# A nanobody against a Bacteroidota DUF5666 domain-containing protein

The starting design was a 114-residue nanobody (VHH) that settled into no reliable position on its target, a DUF5666 domain-containing protein from Bacteroidota. All structures and binding outcomes here were computed, and none was measured.

Target sequence (possibly a single domain): MKPTCIAYTNTNEYNIQTCGFSIRPLKNKLYSDEKTILFVLAIFVSCSLMKADPAKKVNVTYQDGKLKVEALHKVRNASNHFIDQVVVKVNGKEMKTIRLDKQTSTASQLVEIELPDLKKGDQIEVVTRCNEFGKKNGKLIL

Starting design: QVQLVETGGGLVQPGGSLRLSCTASGFTFSKRRMTWYRQAPGKQRELVAVISASGKKTNYTDSVRGRFTISRDNTKNMVYLQMNSLKPEDTAVYYCNVLDSDSWGQGTQVTVSS

Predicted starting complex, target first:
């Protein structure tokens, strides 16, 4: 089993990279030309950029007093890996926090929120958060 | 009701080590992120470390990064904080919590002094 190292860029994002005992030797022997070195560096950069697992996109719509939130978030097990929190902000003020204990499907988290008092010009921000870290927002201006 | 019990604190000299333990109940432990906080005298409670539900991802406040390690055992509903290279500024009451919960245990006192 290879050990896993976690590199942190800041408190809001997490980078995960595989730390093998041979990372340093690999750069000298296997990477004899510039294209090979760039390809291997791109692989390591991709591993370093495998950060927290936020939703890929958060779609927000409003109809009939209900805010409809779709967090696109592909997972293998919707019961153990899911968007576990949805926070709704209106004009910068936190109005609702929804906690979830599973995902609607392996492709997305779907949440409907009753907010009947919204009006034209309101700025809506929805922040979604994964139980394996990572957050993604969606915005809507009515 | 969320219940959290912290143990493992004590008096230690600078440079020493301690391992804190937290037993959690009242929620589905394996589905929730877990945290360690600390509160020094006269200061606000501050985040120390966080661990994802699966335990595969962690983060730390800058002052403890490289010295503290958070881990968890989802079969025992326990979260741990291994504290190495302790400094006097690490002196505080340490609390575990499930992220975003208002329920707190009594905490465990860590004192680092010569």
């Amino acid at each position: 089993m290879k050990p896993t190292c976690i590199a942190y860029t800041n408190t809001n994002e997490y980078n995960i990279q595989t730390c093998g005992f041979s990372i340093r030797p690999l750069k000298n022997k296997l990477y004899s030309d510039e294209k090979t070195i760039l390809f291997v560096l791109a692989i390591f950069v991709s591993c370093s950029l495998m950060k927290a697992d936020p939703a890929k996109k958060v779609n927000v719509t409003y109809q009939d007093g209900k805010l409809k939130v779709e967090a696109l978030h592909k997972v293998r097990n919707a019961s153990n890996h899911f968007i576990d929190q949805v926070v709704v902000k209106v004009n910068g003020k936190e109005m609702k926090t929804i906690r979830l204990d599973k995902q609607t499907s392996t492709a997305s988290q779907l949440v409907e929120i009753e907010l009947p008092d919204l009006k034209k010009g309101d700025q809506i921000e929805v922040v979604t958060r994964c139980n394996e870290f990572g957050k993604k927002n969606g915005k809507l201006i009515l | 009701q969320v219940q959290l019990v912290e143990t493992g604190g004590g008096l230690v000299q600078p440079g020493g080590s301690l391992r804190l333990s937290c037993t959690a109940s009242g929620f589905t432990f394996s589905k929730r992120r877990m945290t360690w906080y600390r509160q020094a005298p006269g200061k606000q409670r501050e985040l120390v470390a966080v661990i994802s539900a699966s335990g595969k991802k962690t983060n730390y406040t800058d002052s403890v990064r490289g010295r503290f390690t958070i881990s968890r055992d989802n079969t025992k509903n326990m979260v741990y904080l291994q504290m190495n290279s302790l400094k006097p500024e690490d002196t505080a009451v340490y609390y575990c919590n499930v992220l975003d919960s208002d329920s707190w245990g009594q905490g465990t006192q860590v004192t680092v002094s010569s």

Residues are numbered sequentially along each chain, without an antibody numbering scheme. Every replacement was in the binder, and each trial was built on and compared with the current lead.

## Trial 1

Arg32Tyr in CDR1 and Asn59Val in CDR2 came out behind in the prediction. Trading a charge for a ring and an amide for a hydrophobic group left the binder's placement uncertain.

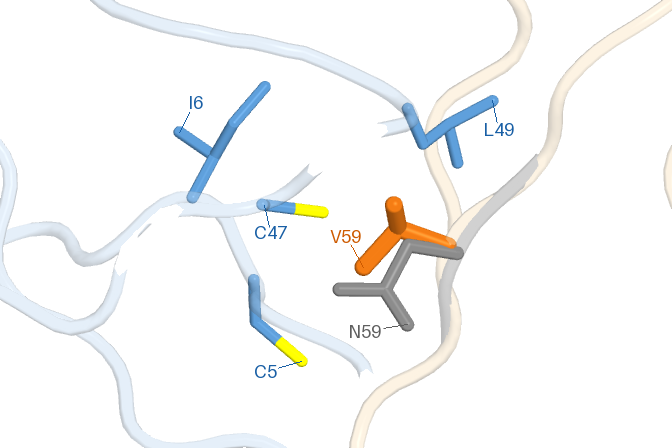
Asn59Val near target Cys5, Ile6, Cys47 and Leu49, with the old binder overlaid on the new pose (old side chain gray, new orange, target blue). These views use one predicted model apiece and draw its polar contacts as dashes; the text follows the consensus of the predictions, so the two can differ.

## Trial 2

With Lys31His in CDR1 and Ser54Pro in CDR2, predicted affinity was lower. The pair removed a charge and restricted the backbone, but no dependable interface emerged.

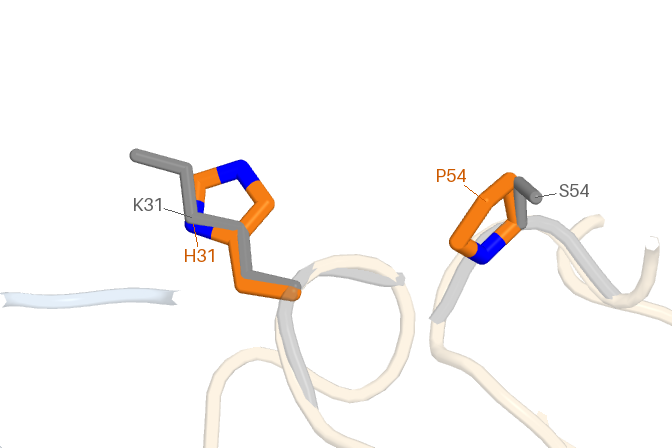
Lys31His and Ser54Pro, with the old binder overlaid on the new pose and no target residue close enough to draw.

## Trial 3

Arg32Gln and the CDR2 replacement Ser52Arg gave weaker predicted binding. Shifting a positive charge from CDR1 to CDR2 did not settle the pose.

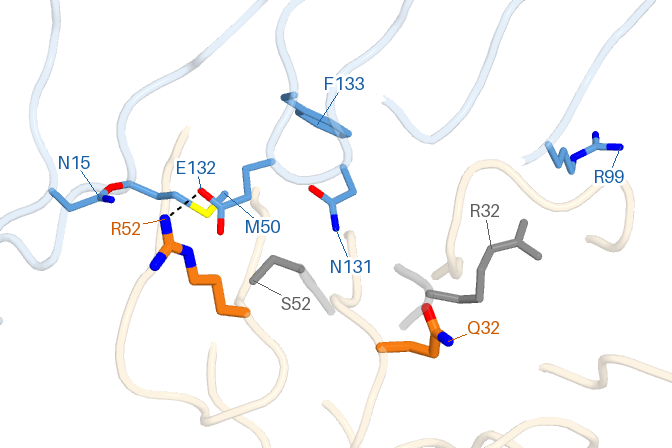
Arg32Gln and Ser52Arg with target Arg99, Asn131, Glu132 and Phe133.

## Trial 4

Ser52His and Lys57Asn, both in CDR2, lowered predicted affinity. The loop gained a ring and lost a charge, and there were still no trustworthy contacts to interpret.

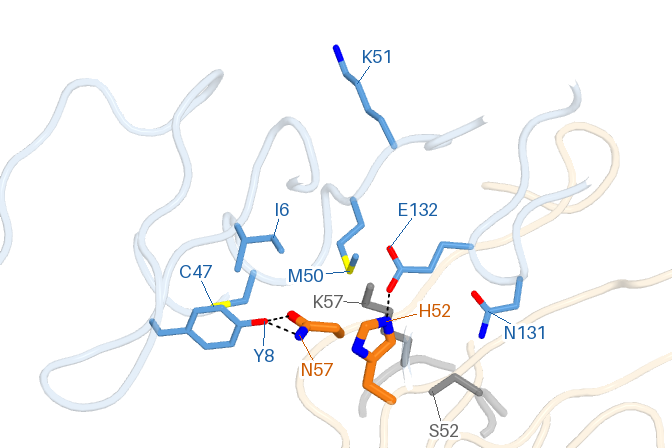
Ser52His and Lys57Asn with target Met50, Lys51, Asn131 and Glu132.

## Trial 5

Pairing Arg33Gly in CDR1 with Asp100Tyr in CDR3 weakened predicted binding. Removing these opposite charges left the complex unresolved.

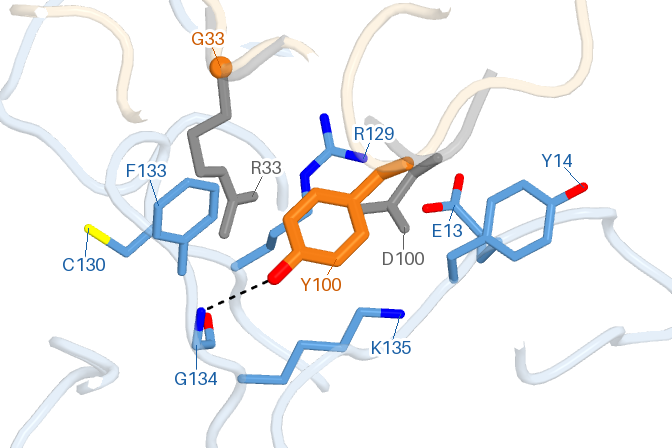
Arg33Gly and Asp100Tyr near target Tyr14, Arg129 and Phe133, with the old binder overlaid on the new pose.

## Trial 6

Ser52Gln with Asn59Ile fell behind in the prediction. A longer polar side chain and a hydrophobic one in CDR2 yielded no convincing pose.

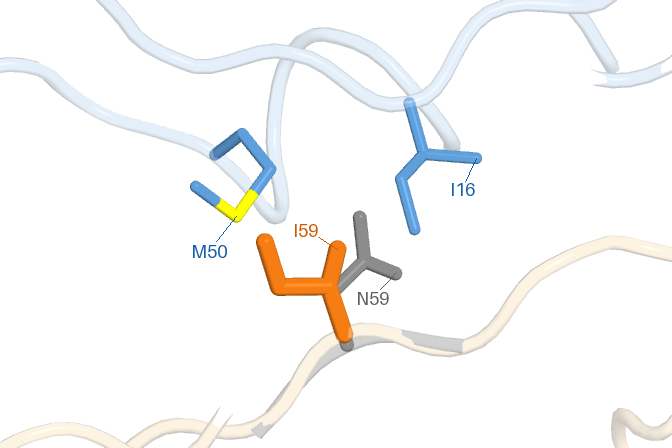
Asn59Ile near target Ile16 and Met50, with the old binder overlaid on the new pose.

## Trial 7

For Arg33Lys and the CDR3 replacement Leu99Ile, predicted affinity was lower. Both largely preserved the original chemistry, and the binder's position stayed in doubt.

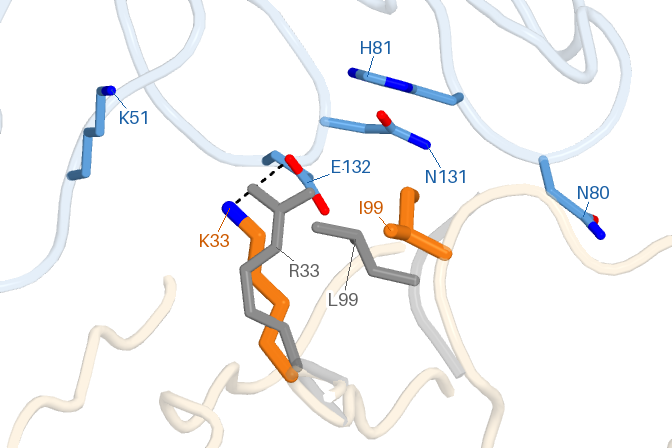
Arg33Lys and Leu99Ile near target Asn80, Asn131 and Glu132, with the old binder overlaid on the new pose.

## Trial 8

Lys31Ala and Asn59Val came out behind in the prediction. Replacing these polar side chains with small nonpolar ones gave no credible interface, and the starting design remained the current lead.

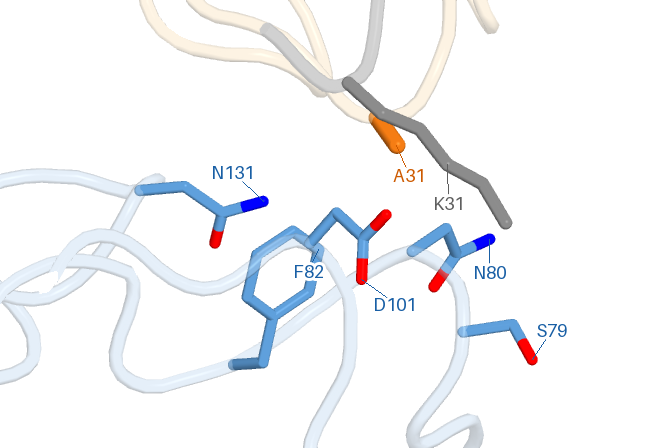
Lys31Ala with target Ser79, Asn80, Phe82, Asp101 and Asn131.

## Trial 9

Arg33Ile and the CDR2 replacement Val50Pro made predicted binding far stronger, and both were carried forward. A well-defined pose appeared, with binder Ile33 resting against target Tyr14, Asn131 and Phe133, and binder Pro50 against the same two aromatic rings.

Compact nonpolar side chains plausibly suited this patch better than a charged one, which would be costly to bury. That fitted the earlier results with lysine, also charged, and glycine, which offered nothing to pack. Proline may also have shaped the start of CDR2, so neither replacement could take sole credit.

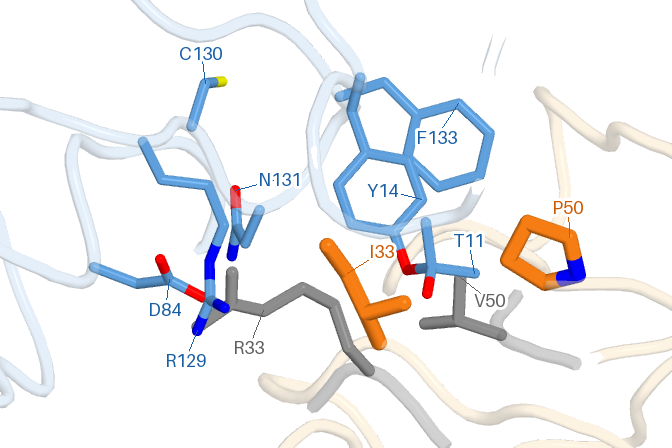
Arg33Ile and Val50Pro with target Tyr14, Arg129, Asn131 and Phe133.

## Trial 10

With Ala53Gly and Ser54Gly in CDR2, predicted affinity was far lower, and the defined pose was lost. In the current lead, binder Ala53 had lain against target Asn131, and its backbone had hydrogen-bonded to that residue's backbone and to target Glu132. Binder Ser54 had bonded to Glu132 through both backbone and hydroxyl. Adjacent glycines removed the hydroxyl and probably made the turn too flexible to hold this network.

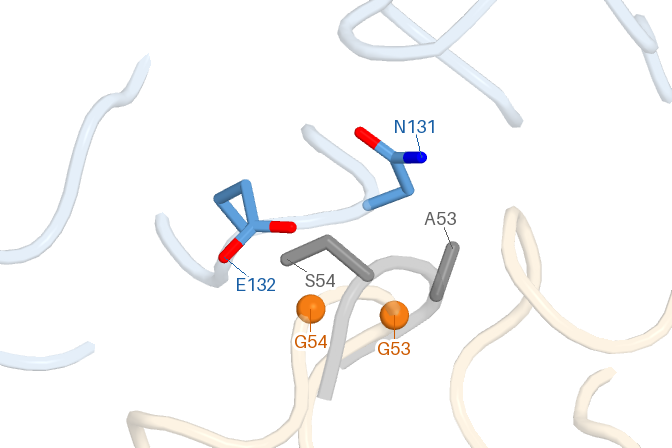
Ala53Gly and Ser54Gly with target Asn131 and Glu132.

## Trial 11

Arg32Val and Ser52Glu came out far behind in the prediction, with no reliable pose. Binder Ser52 had hydrogen-bonded to target Glu132 and nestled against it and Phe133, so a glutamate there probably brought crowding and repulsion. Binder Arg32 had touched the like-charged target Arg99, but any benefit from relieving that clash could not be seen in this pair.

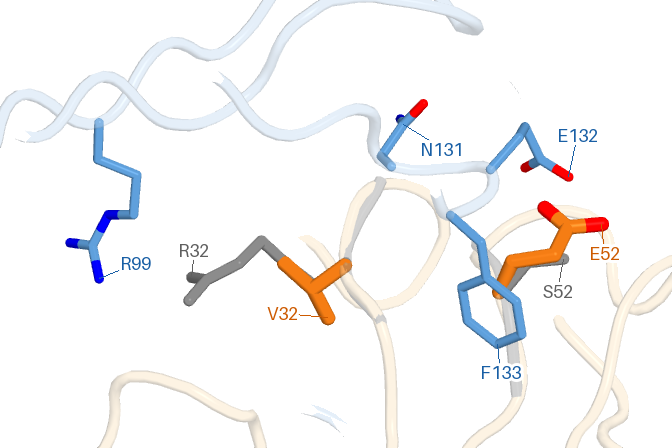
Arg32Val and Ser52Glu near target Arg99, Glu132 and Phe133, with the variant overlaid on the earlier design's pose.

## Trial 12

After Lys31Arg and Ser54Leu, predicted binding was much weaker. Binder Arg31 reproduced the lysine's contacts: hydrogen bonds to the backbone of target Ser79 and Asp101, packing against Phe82, and a backbone bond to Asn131. Binder Leu54 kept its backbone bond to target Glu132 but put a hydrophobic group against the acid in place of a bonding hydroxyl. That was the likelier cause, although the pose also moved.

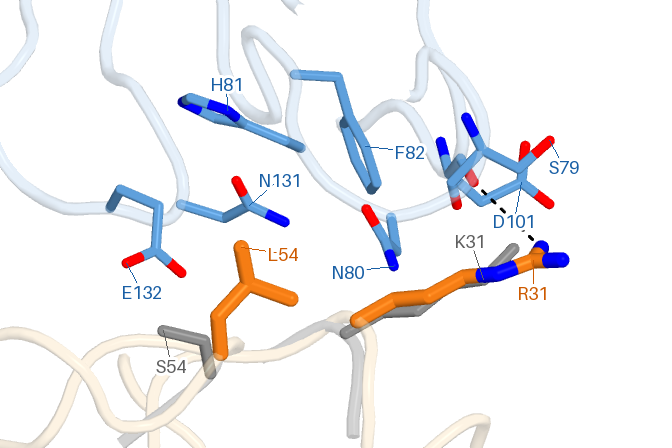
Lys31Arg and Ser54Leu with target Ser79, Phe82, Asp101, Asn131 and Glu132.

## Trial 13

Arg32Ile and the CDR2 replacement Ile51Leu lowered predicted affinity greatly. Binder position 32 lost its contact with target Arg99 and found no lasting substitute, while position 51 still only grazed target Phe133. The binder shifted, bringing its Ile33 against target Arg129. These contacts did not clearly explain so large a drop, though Arg32 may have contributed more than its like-charged neighbour suggested.

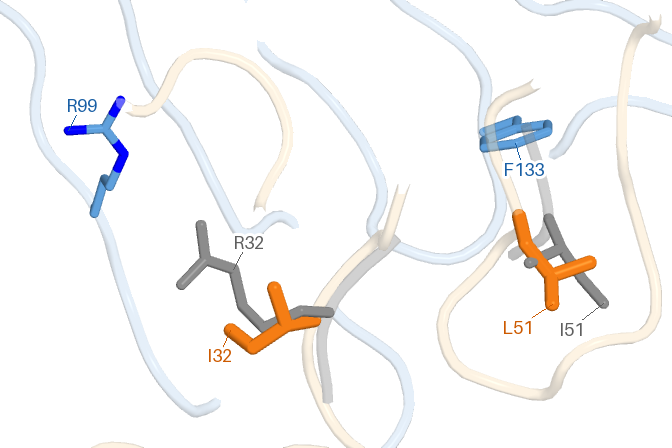
Arg32Ile and Ile51Leu with target Arg99 and Phe133.

## Trial 14

Lys31Leu with Lys57Arg came out ahead in the prediction and became the current lead. The pose shifted, and binder Leu31 gave up the lysine's bonds to target Ser79 and Asp101. It lay against target Asn80 and Phe82 and kept its backbone bond to Asn131.

Binder Lys57 had bonded to the backbone of target Lys51 and Glu132, packing against both and Phe133. Arg57 bonded to the backbone of target Leu49, Met50 and Glu132, extended the packing to Met50 and Ala52, and formed a salt bridge with Glu132. Its broad guanidinium group plausibly helped by linking two target segments, but leucine's fit against the Phe82 ring may also have contributed.

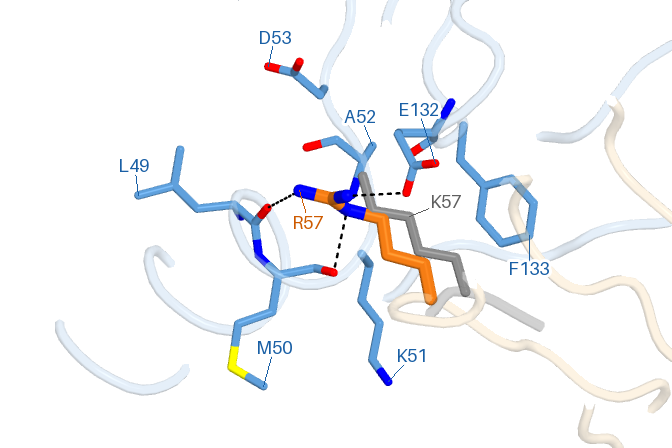
Lys57Arg with target Leu49, Met50, Lys51, Glu132 and Phe133.

## Trial 15

Predicted affinity was higher with Ile51Gln and Thr58Arg in CDR2, and the current lead took on both. Each position only brushed target Phe133, before and after. Binder Ile33 gained contact with target Arg129, but that had also happened in trial 13, so the contacts left the improvement largely unexplained.

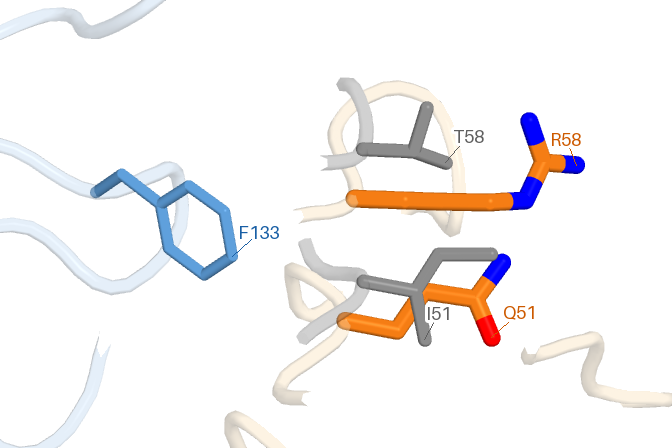
Ile51Gln and Thr58Arg with target Phe133.

## Trial 16

Arg32Glu with Ala53Pro gave far weaker predicted binding and no dependable pose. In the current lead, binder Arg32 had hydrogen-bonded to the backbone of target Leu100, a donor role glutamate could not fill. Proline removed the backbone NH at binder position 53, probably disrupting the bonding to target Asn131 and Glu132. Either change could have been responsible.

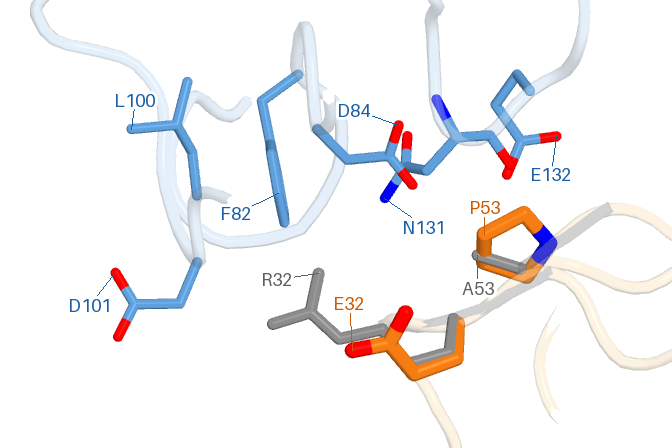
Arg32Glu and Ala53Pro near target Leu100, Asp101, Asn131 and Glu132, with the variant overlaid on the earlier design's pose.

## Trial 17

Ser52Thr and Arg58His fell far behind in the prediction, and the pose became uncertain. Threonine retained a hydroxyl, but its extra methyl may not have fitted where binder Ser52 met target Glu132 and Phe133. Binder Arg58 had made little contact, though an indirect effect of replacing it could not be excluded.

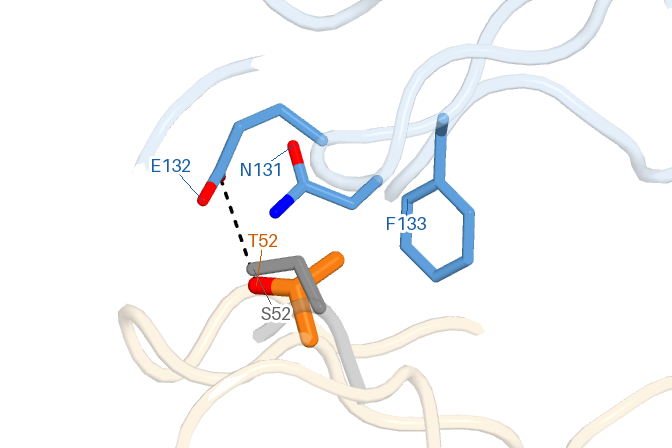
Ser52Thr with target Asn131, Glu132 and Phe133.

## The final design and what the target wants

The best design came from trial 15 and carried Lys31Leu, Arg33Ile, Val50Pro, Ile51Gln, Lys57Arg and Thr58Arg. Its modelled interface was well defined, and its predicted binding was far stronger than the start's.

Final design: QVQLVETGGGLVQPGGSLRLSCTASGFTFSLRIMTWYRQAPGKQRELVAPQSASGKRRNYTDSVRGRFTISRDNTKNMVYLQMNSLKPEDTAVYYCNVLDSDSWGQGTQVTVSS

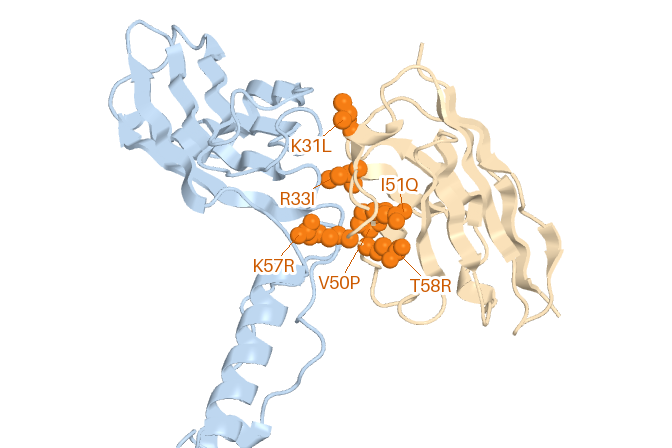
The whole final complex, with the target pale blue, the binder pale orange and side chains that differ from the start as orange spheres.

The predictions favored an interface centred on target Asn131, Glu132 and Phe133. They favored compact nonpolar residues against Phe133: binder Pro50, and Ile33, which also reached target Arg129 and Asn131. Glu132 was best served by a small, hydrogen-bonding turn of binder Ser52, Ala53 and Ser54, together with Arg57, which supplied a salt bridge and bonded to the target's Met50 backbone.

Around this core, binder Leu31 covered target Asn80 and Phe82, and binder Arg32 bonded to the target's Leu100 backbone. Binder Leu99 leaned on target Arg129, while binder Asp100 formed a salt bridge with it and a backbone bond to target Arg99.

The predictions argued against anything larger than serine at binder position 52, glycine or proline at 53, losing the hydroxyl at 54, and replacing Arg32. Because every trial changed two residues, these preferences remained inferences from pairs.